# Recognition of UPF0147 protein PYRAB16980 by a helical minibinder

A histidine near the start of a helix marked the binding site on the target, UPF0147 protein PYRAB16980. Its ring, suited to both packing and hydrogen bonding, lay among aliphatic and polar side chains.

Target sequence: MSDVEERINQIIQVLREQVVQDTAVPRNIRRAAEQAIEALMNKEKEPAVRAADAIAILEEISEDPNMPLHTRTIIWEVLGALEQIK

Starting 93-residue minibinder: SSNELNERAENIRRAHRQLVIIGKLKVPGASDKTIEDFMSKNIDLSAKMMQLLMEKYPPGETDEEAEKIAKEALKEKAEEFKEYIEKFKKFVQ

Predicted complex (target, then binder):
């Protein structure tokens, strides 16, 4: 597995385990994380395009007032990791 | 290889739980919702306290261990938590 694909898989794991599977997170935020995962899994596109698509999805919900603080902090970490994928 | 991003996310969750416990220790009877509402309105200060916990203390593997660590942190770092606690007490008044 290439280094960039490993990094994408690690981000997918965080989104799945820390956001999608957390029932305390509002459904719209969990759904955005699912959509970001789908964008990241689309190997028909270049990694930078997959990352950009995921960033756009997550930024749309990033200012949601119903997002718990720990989830907001985790999503900020994910956005930072996605920005490193070129 | 390990997933360092996931490990950091786990540490964030544990530091958040420890900070919730600190709030309950200082305002007995405060609900989880009240503490979460305070944190959401004081994001920068709350994040700074979570960072202090992650930098200076182990995350704790159980709720009991997390509570012990939160009590230790509050005792050892009382001055660092002072602003957070004062604002939280004012918030719940």
């Amino acid at each position: 597995m290439s280094d960039v694909e490993e990094r994408i898989n690690q981000i997918i794991q965080v989104l799945r385990e820390q956001v999608v599977q957390d029932t305390a997170v509002p459904r719209n935020i969990r759904r955005a994380a699912e959509q970001a995962i789908e964008a990241l899994m689309n190997k028909e596109k270049e990694p930078a395009v997959r990352a950009a698509d995921a960033i756009a999805i997550l930024e749309e919900i990033s200012e949601d007032p119903n997002m718990p603080l720990h989830t907001r902090t985790i999503i900020w970490e994910v956005l930072g990791a996605l920005e490193q994928i070129k | 290889s390990s997933n360092e991003l996931n490990e950091r996310a786990e540490n964030i969750r544990r530091a958040h739980r420890q900070l919730v416990i600190i709030g309950k220790l200082k305002v007995p009877g405060a609900s989880d919702k009240t503490i979460e509402d305070f944190m959401s309105k004081n994001i920068d200060l709350s994040a700074k306290m979570m960072q202090l916990l992650m930098e200076k203390y182990p995350p704790g593997e159980t709720d009991e261990e997390a509570e012990k660590i939160a009590k230790e942190a509050l005792k050892e770092k009382a001055e660092e938590f002072k602003e957070y606690i004062e604002k939280f007490k004012k918030f719940v008044q």

All structures and binding outcomes described here were computed by a predictive model rather than measured.

At the outset, the binder's first helix lay across target Val14, Gln18, His70 and Ile74. Its N-terminal loop reached target Gln10, while its second and third helices met target Leu69 and Arg72. Each variant was made from the running best, initially the starting design.

## N3L

Per the model, N3L probably lowered affinity. In the binder's N-terminal loop, Asn3 had hydrogen-bonded to target Gln13 and the backbone of target Gln10. A leucine side chain can make neither bond, which may explain why the variant could not be placed reliably.

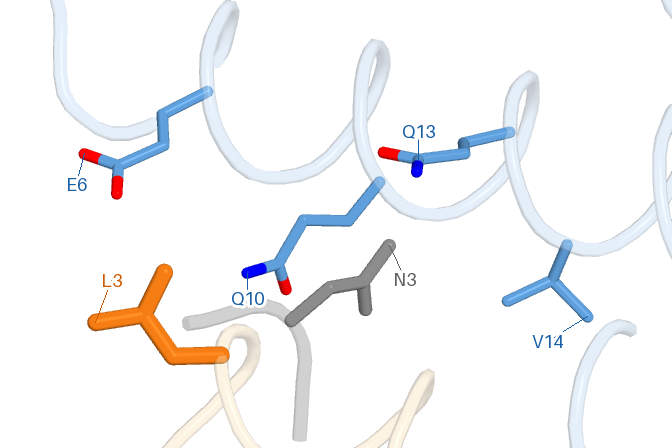
N3L beside target Glu6, Gln10, Gln13 and Val14, with the old side chain gray, the new one orange and target residues blue. The close-ups each come from a single predicted structure, whose polar contacts are dashed; the text goes by what most predictions agree on, which may be fewer bonds.

## R13K+K26E+M39L

For R13K+K26E+M39L, the model expected binding to hold about level, and the running best stood. In binder helix 1, Lys13 kept a hydrogen bond to target Gln18 and reached Ile74, but lacked arginine's salt bridge to Asp22. Binder Leu39 only grazed target Leu69, which binder His16 and Ser46 now met, while position 26 stayed outside the interface. Gains and losses may have cancelled.

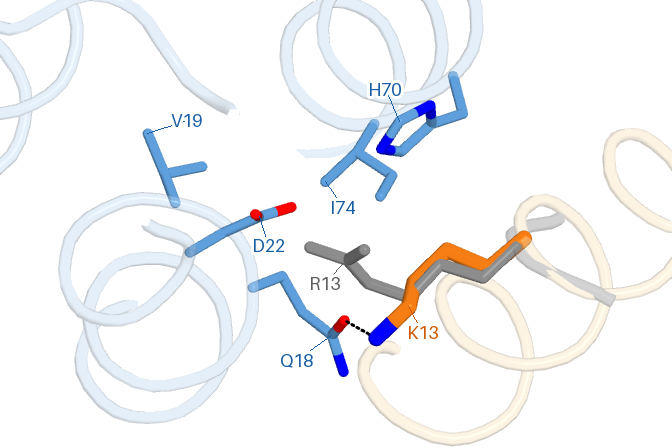
R13K with target Gln18, Val19, Asp22, His70 and Ile74.

## S2P

Judged against the running best, the S2P variant's predicted hold was looser. Binder Ser2 had made a backbone hydrogen bond to target Gln10. Proline restricts the backbone and lacks an amide hydrogen, so it may have disturbed this loop, although no dependable structure emerged.

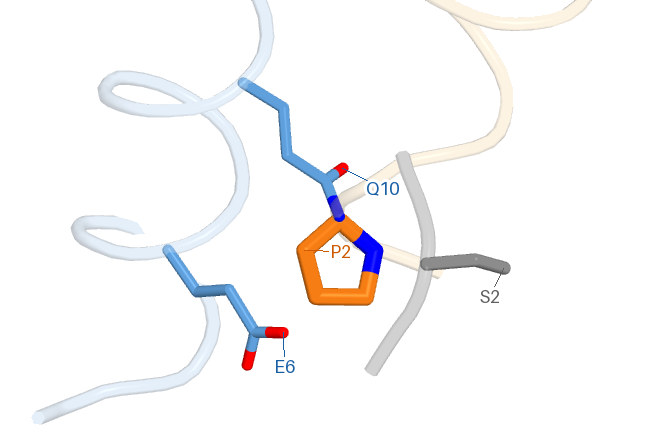
S2P laid onto the earlier design's pose, near target Glu6 and Gln10.

## R8V+M39R+I43V

Once R8V+M39R+I43V was in the sequence, computed affinity was far lower. Binder Arg8 had formed a salt bridge with target Glu77, while binder Met39 and Ile43 had rested against target Leu69 and Arg72, respectively. Valine could not preserve that charge pair, but with the new complex uncertain, no single mutation could be blamed.

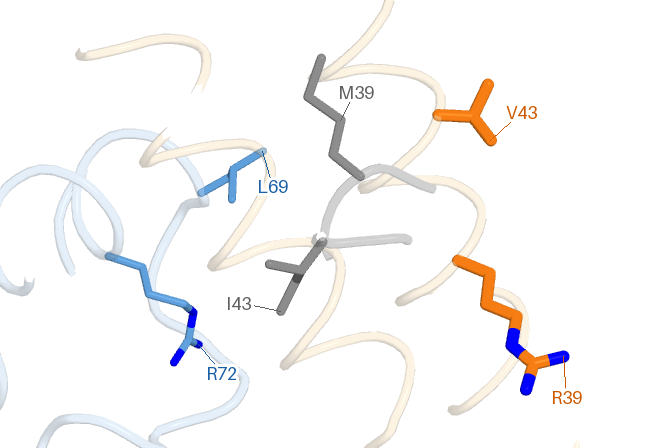
I43V and M39R laid onto the earlier design's pose, near target Leu69 and Arg72.

## N3L+E10S

With N3L+E10S introduced, the predicted verdict for binding was impairment. Neither new residue engaged the target steadily, so the bonds of binder Asn3 disappeared along with that from binder Glu10 to target Gln18. Binder Asn6 also lost its bonds to target Glu17 and Gln18, suggesting a wider loosening of the polar network.

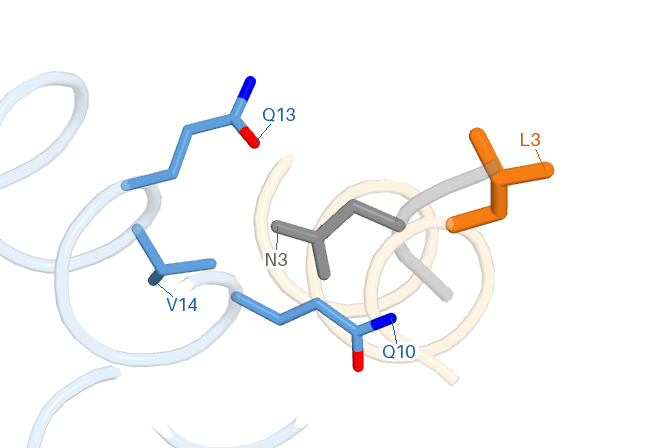
N3L with target Gln10, Gln13 and Val14.

## A9L+I43M

The A9L+I43M variant was predicted to leave the binder far less able to bind. Binder Ala9, in helix 1, had tucked its methyl group against target Gln18 and Ile74. Leucine may have been too bulky there, though the binding geometry was unresolved and the mutation facing target Arg72 could also have contributed.

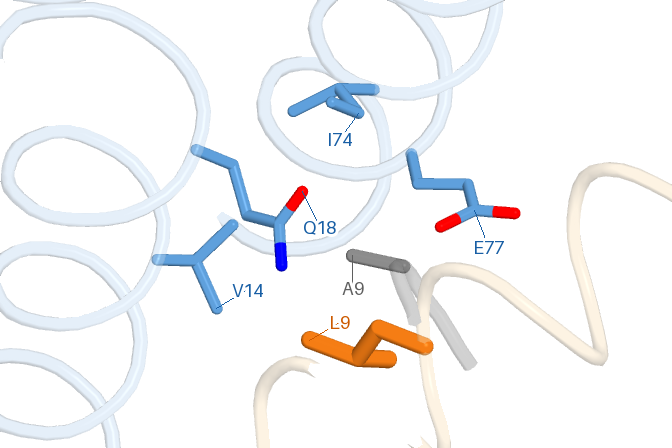
A9L with target Val14, Gln18, Ile74 and Glu77.

## R13K+M39Q+S40N

Per the model, R13K+M39Q+S40N probably boosted affinity, and it became the running best. In binder helix 2, Ser40 had only brushed target Met67, whereas Asn40 hydrogen-bonded to the target's loop backbone at Pro65 and Met67. Binder Gln39 preserved packing against target Leu69, joined by binder His16. Lys13 behaved as in the earlier, neutral combination, which pointed toward the helix 2 mutations without isolating either.

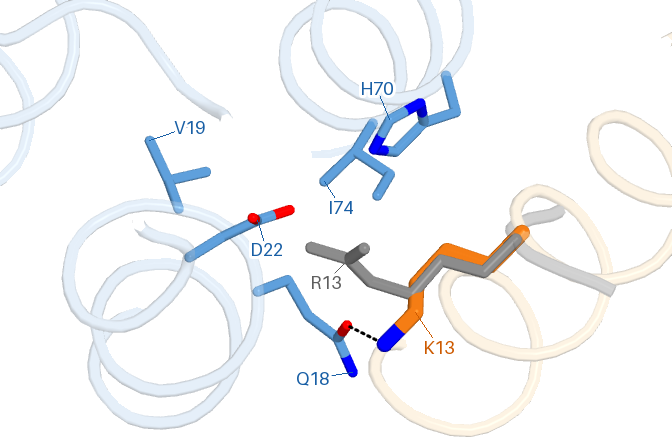
R13K among target Gln18, Val19, Asp22, His70 and Ile74.

## M50L

For M50L, the model expected binding to rise, and the mutation was carried forward. In binder helix 3, leucine met target Leu69 and Thr73 as methionine had, and binder Ile43 gained contact with that same leucine. The branched, less flexible side chain may have seated the helix more snugly.

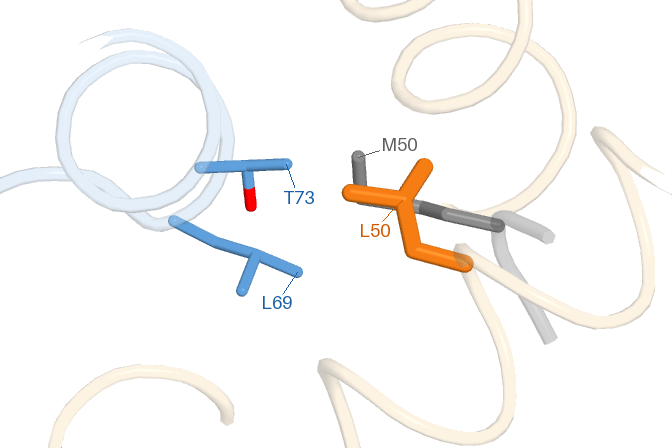
M50L with target Leu69 and Thr73.

## N6Q

Against the running best, the N6Q variant's modelled hold was neither clearly firmer nor looser, and it was not kept. Binder Asn6 had touched target Val14 and hydrogen-bonded to Gln18. Glutamine retained both contacts, adding packing against target Gln18 and a bond to Glu17. The cost of ordering a longer side chain perhaps offset these additions.

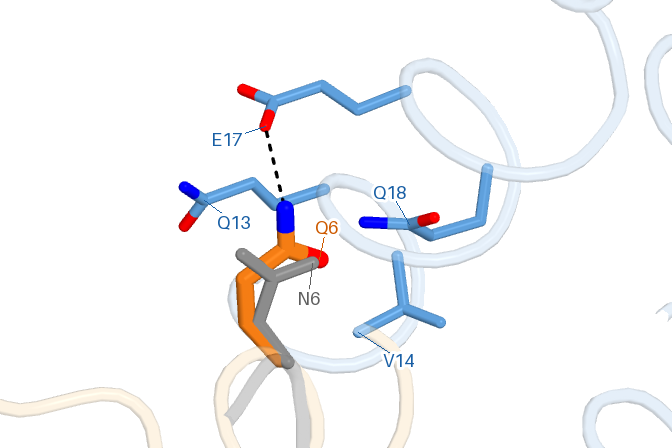
N6Q with target Gln13, Val14, Glu17 and Gln18.

## S2Y+Q39K

Once S2Y+Q39K was in place, predicted affinity was much lower. Binder Tyr2 made a backbone hydrogen bond to target Gln10, which serine had only skimmed in the running best, and binder Lys39 still lay against target Leu69. Binder Leu50 lost target Thr73, while binder Glu36 gained a bond to the target's Leu69 backbone. These modest shifts did not explain so large a decline.

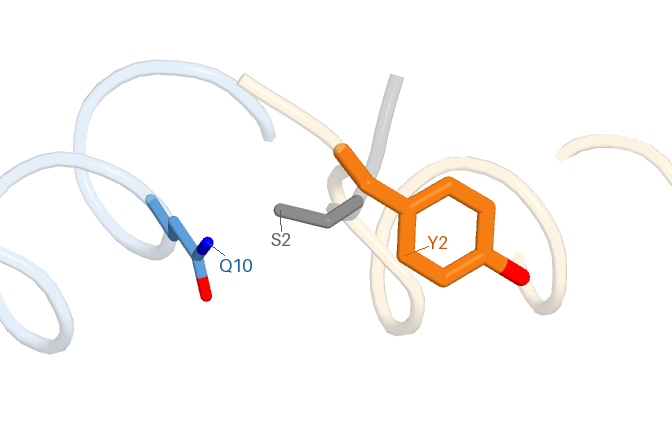
S2Y with target Gln10.

## S2L+A9L

With S2L+A9L introduced, the computed verdict was severe impairment of binding. No convincing complex emerged. Binder Ser2 had been making little contact, whereas Ala9 sat against target Gln18 and Ile74, so crowding at position 9 was again plausible, though not isolated.

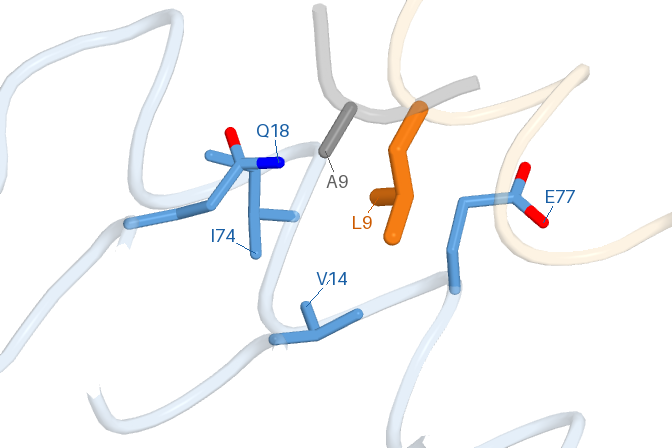
A9L among target Val14, Gln18, Ile74 and Glu77.

## N3H+I43Q+L50Y

The N3H+I43Q+L50Y variant was expected to be much less able to bind. Binder His3 lost asparagine's bonds to target Gln10 and Gln13, and polar binder Gln43 scarcely reached target Leu69 and Arg72. Binder Tyr50 stayed on target Leu69 but exchanged Thr73 for His70. A new bond from binder Asn40 to the target backbone apparently could not make up for the lost bonds and packing.

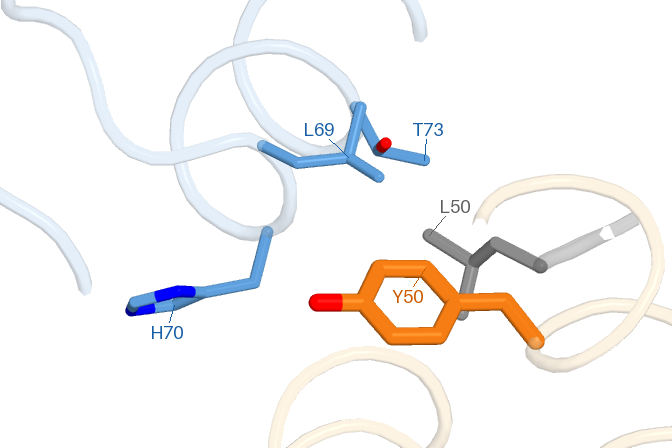
L50Y with target Leu69, His70 and Thr73.

## N3D+L5V+A9M

Per the model, N3D+L5V+A9M probably lowered affinity sharply. Binder Leu5 had spanned target Ile11, Val14 and Glu77, a reach that valine might lack. The binder also traded its hydrogen-bonding amide at position 3 for a charge and gained bulk at position 9. Without a trustworthy structure or separate mutations, these effects could not be disentangled.

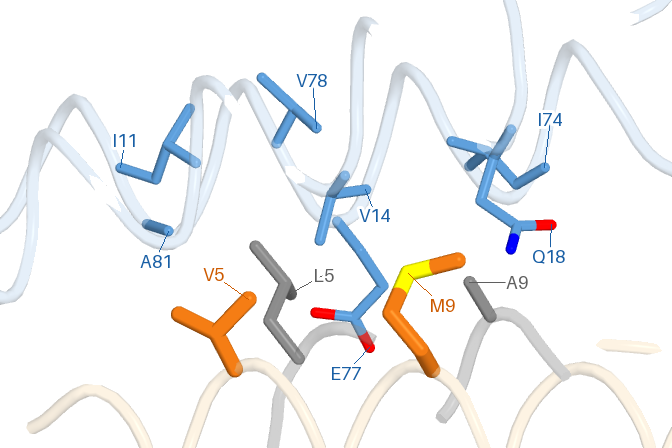
L5V and A9M with target Ile11, Val14, Gln18, Ile74, Glu77, Val78 and Ala81.

## N3H+I12A+S46E

For N3H+I12A+S46E, the model expected binding to fall steeply. Binder Ile12 had covered target His70, Thr73 and Ile74, a surface probably too broad for alanine. The variant also removed binder Asn3 and put a charge where binder Ser46 had touched hydrophobic target Leu69. Any of these could have accounted for its uncertain placement.

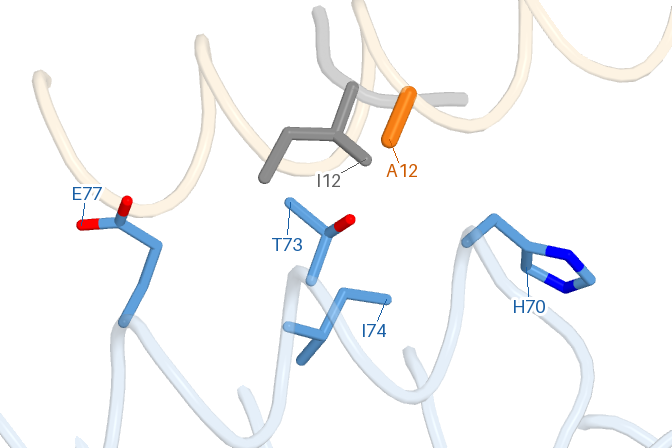
I12A with target His70, Thr73, Ile74 and Glu77.

## A9S

Judged against the running best, the A9S variant's predicted grip was looser. Serine met target Gln18 and Ile74 as alanine had, but binder Lys13 lost its packing against target His70. Even an added hydroxyl seemed too large or too polar for this position.

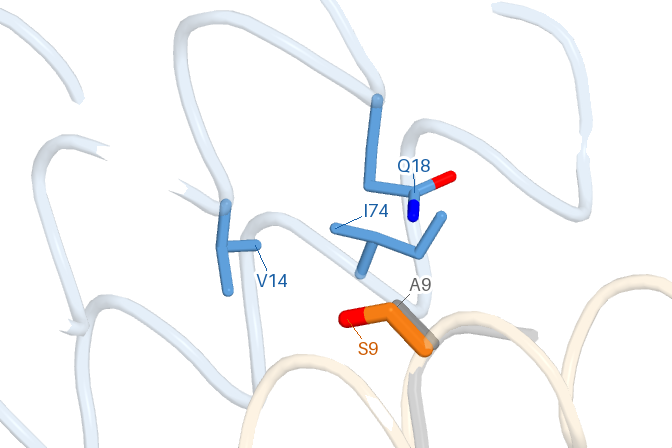
A9S with target Val14, Gln18 and Ile74.

## E10K+N40L

Once E10K+N40L was in the sequence, modelled affinity was higher, and both mutations were kept. Binder Asn40 had by then been only grazing the target from Pro65 to Leu69, whereas leucine settled against target Asn66. Binder Lys10 gave up glutamate's bond to target Gln18, but binder Lys13 gained packing and a backbone bond there, and binder Arg8 packed against target Glu77. Either mutation, or both, could have supplied the benefit.

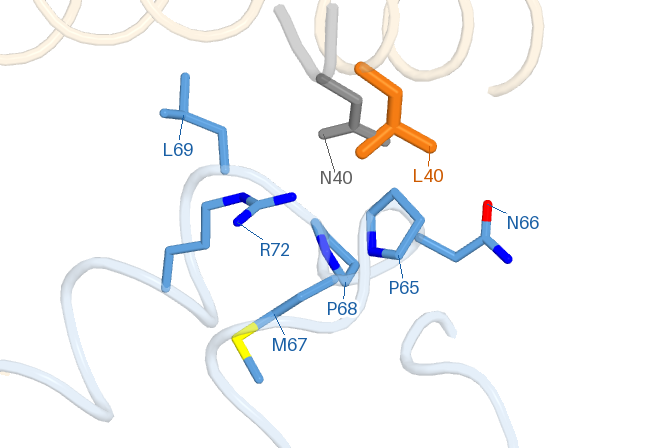
N40L with target Pro65, Asn66, Met67, Pro68, Leu69 and Arg72.

## K13R

With K13R introduced, the predicted verdict was essentially no change, so lysine stayed. Both residues paired with target Asp22, touched His70 and bonded to the Gln18 backbone. Arginine lacked lysine's packing against target Gln18 and Ile74, but a long, positive side chain of either kind seemed to serve.

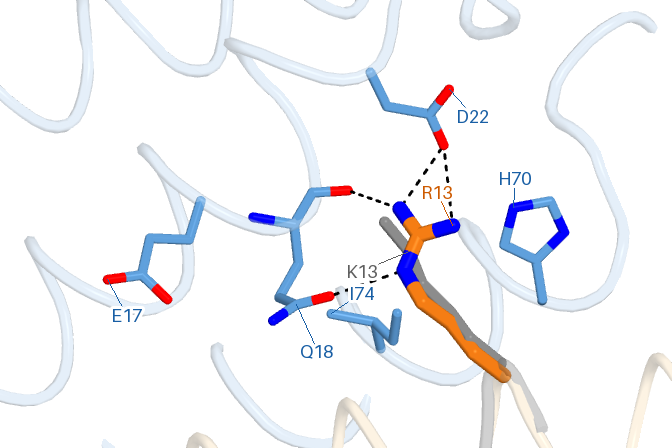
K13R with target Glu17, Gln18, Asp22, His70 and Ile74.

## E10K+R13K+M39Q+S40L+M50L

The best design overall carried these five mutations and was predicted to bind far better than the start, with a confidently modelled interface.

Final sequence: SSNELNERAKNIKRAHRQLVIIGKLKVPGASDKTIEDFQLKNIDLSAKMLQLLMEKYPPGETDEEAEKIAKEALKEKAEEFKEYIEKFKKFVQ

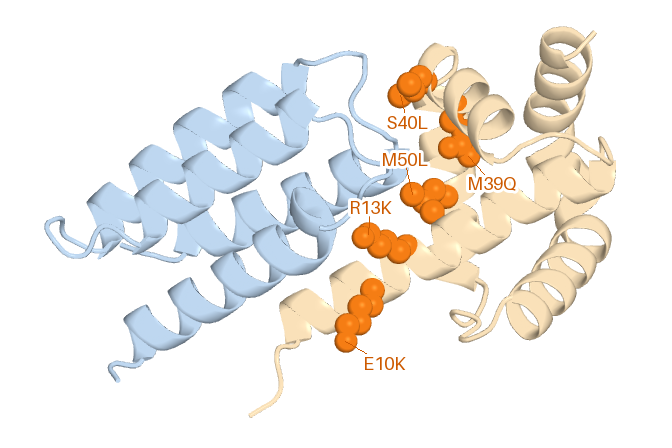
The whole final complex, with the target pale blue, the binder pale orange and side chains that differ from the start as orange spheres.

## What the target wanted from a binder

The predictions favored an interface carried by binder helix 1. Its aliphatic Leu5 and Ile12 covered target Val14 and Ile74, respectively, with a small Ala9 between them. Around this core, the favored binder had an amide at position 6 for target Gln18, Arg8 for target Glu77, and lysine or arginine at position 13 for target Asp22 and His70. Binder Asn3 tied the N-terminal loop to target Gln10 and Gln13.

Toward the other end of the site, the predictions favored binder His16, Ile43 and Leu50 around target Leu69, with M50L the only gain traced to a single mutation. Binder Lys10, Gln39 and Leu40 were supported only in combinations.

They disfavored proline at binder position 2, loss of Asn3, and every larger residue tried in place of Ala9. Positive charge at binder position 39, replacement of Ile43 and shortening of Leu5, Arg8 or Ile12 also accompanied large predicted losses, though always alongside other mutations.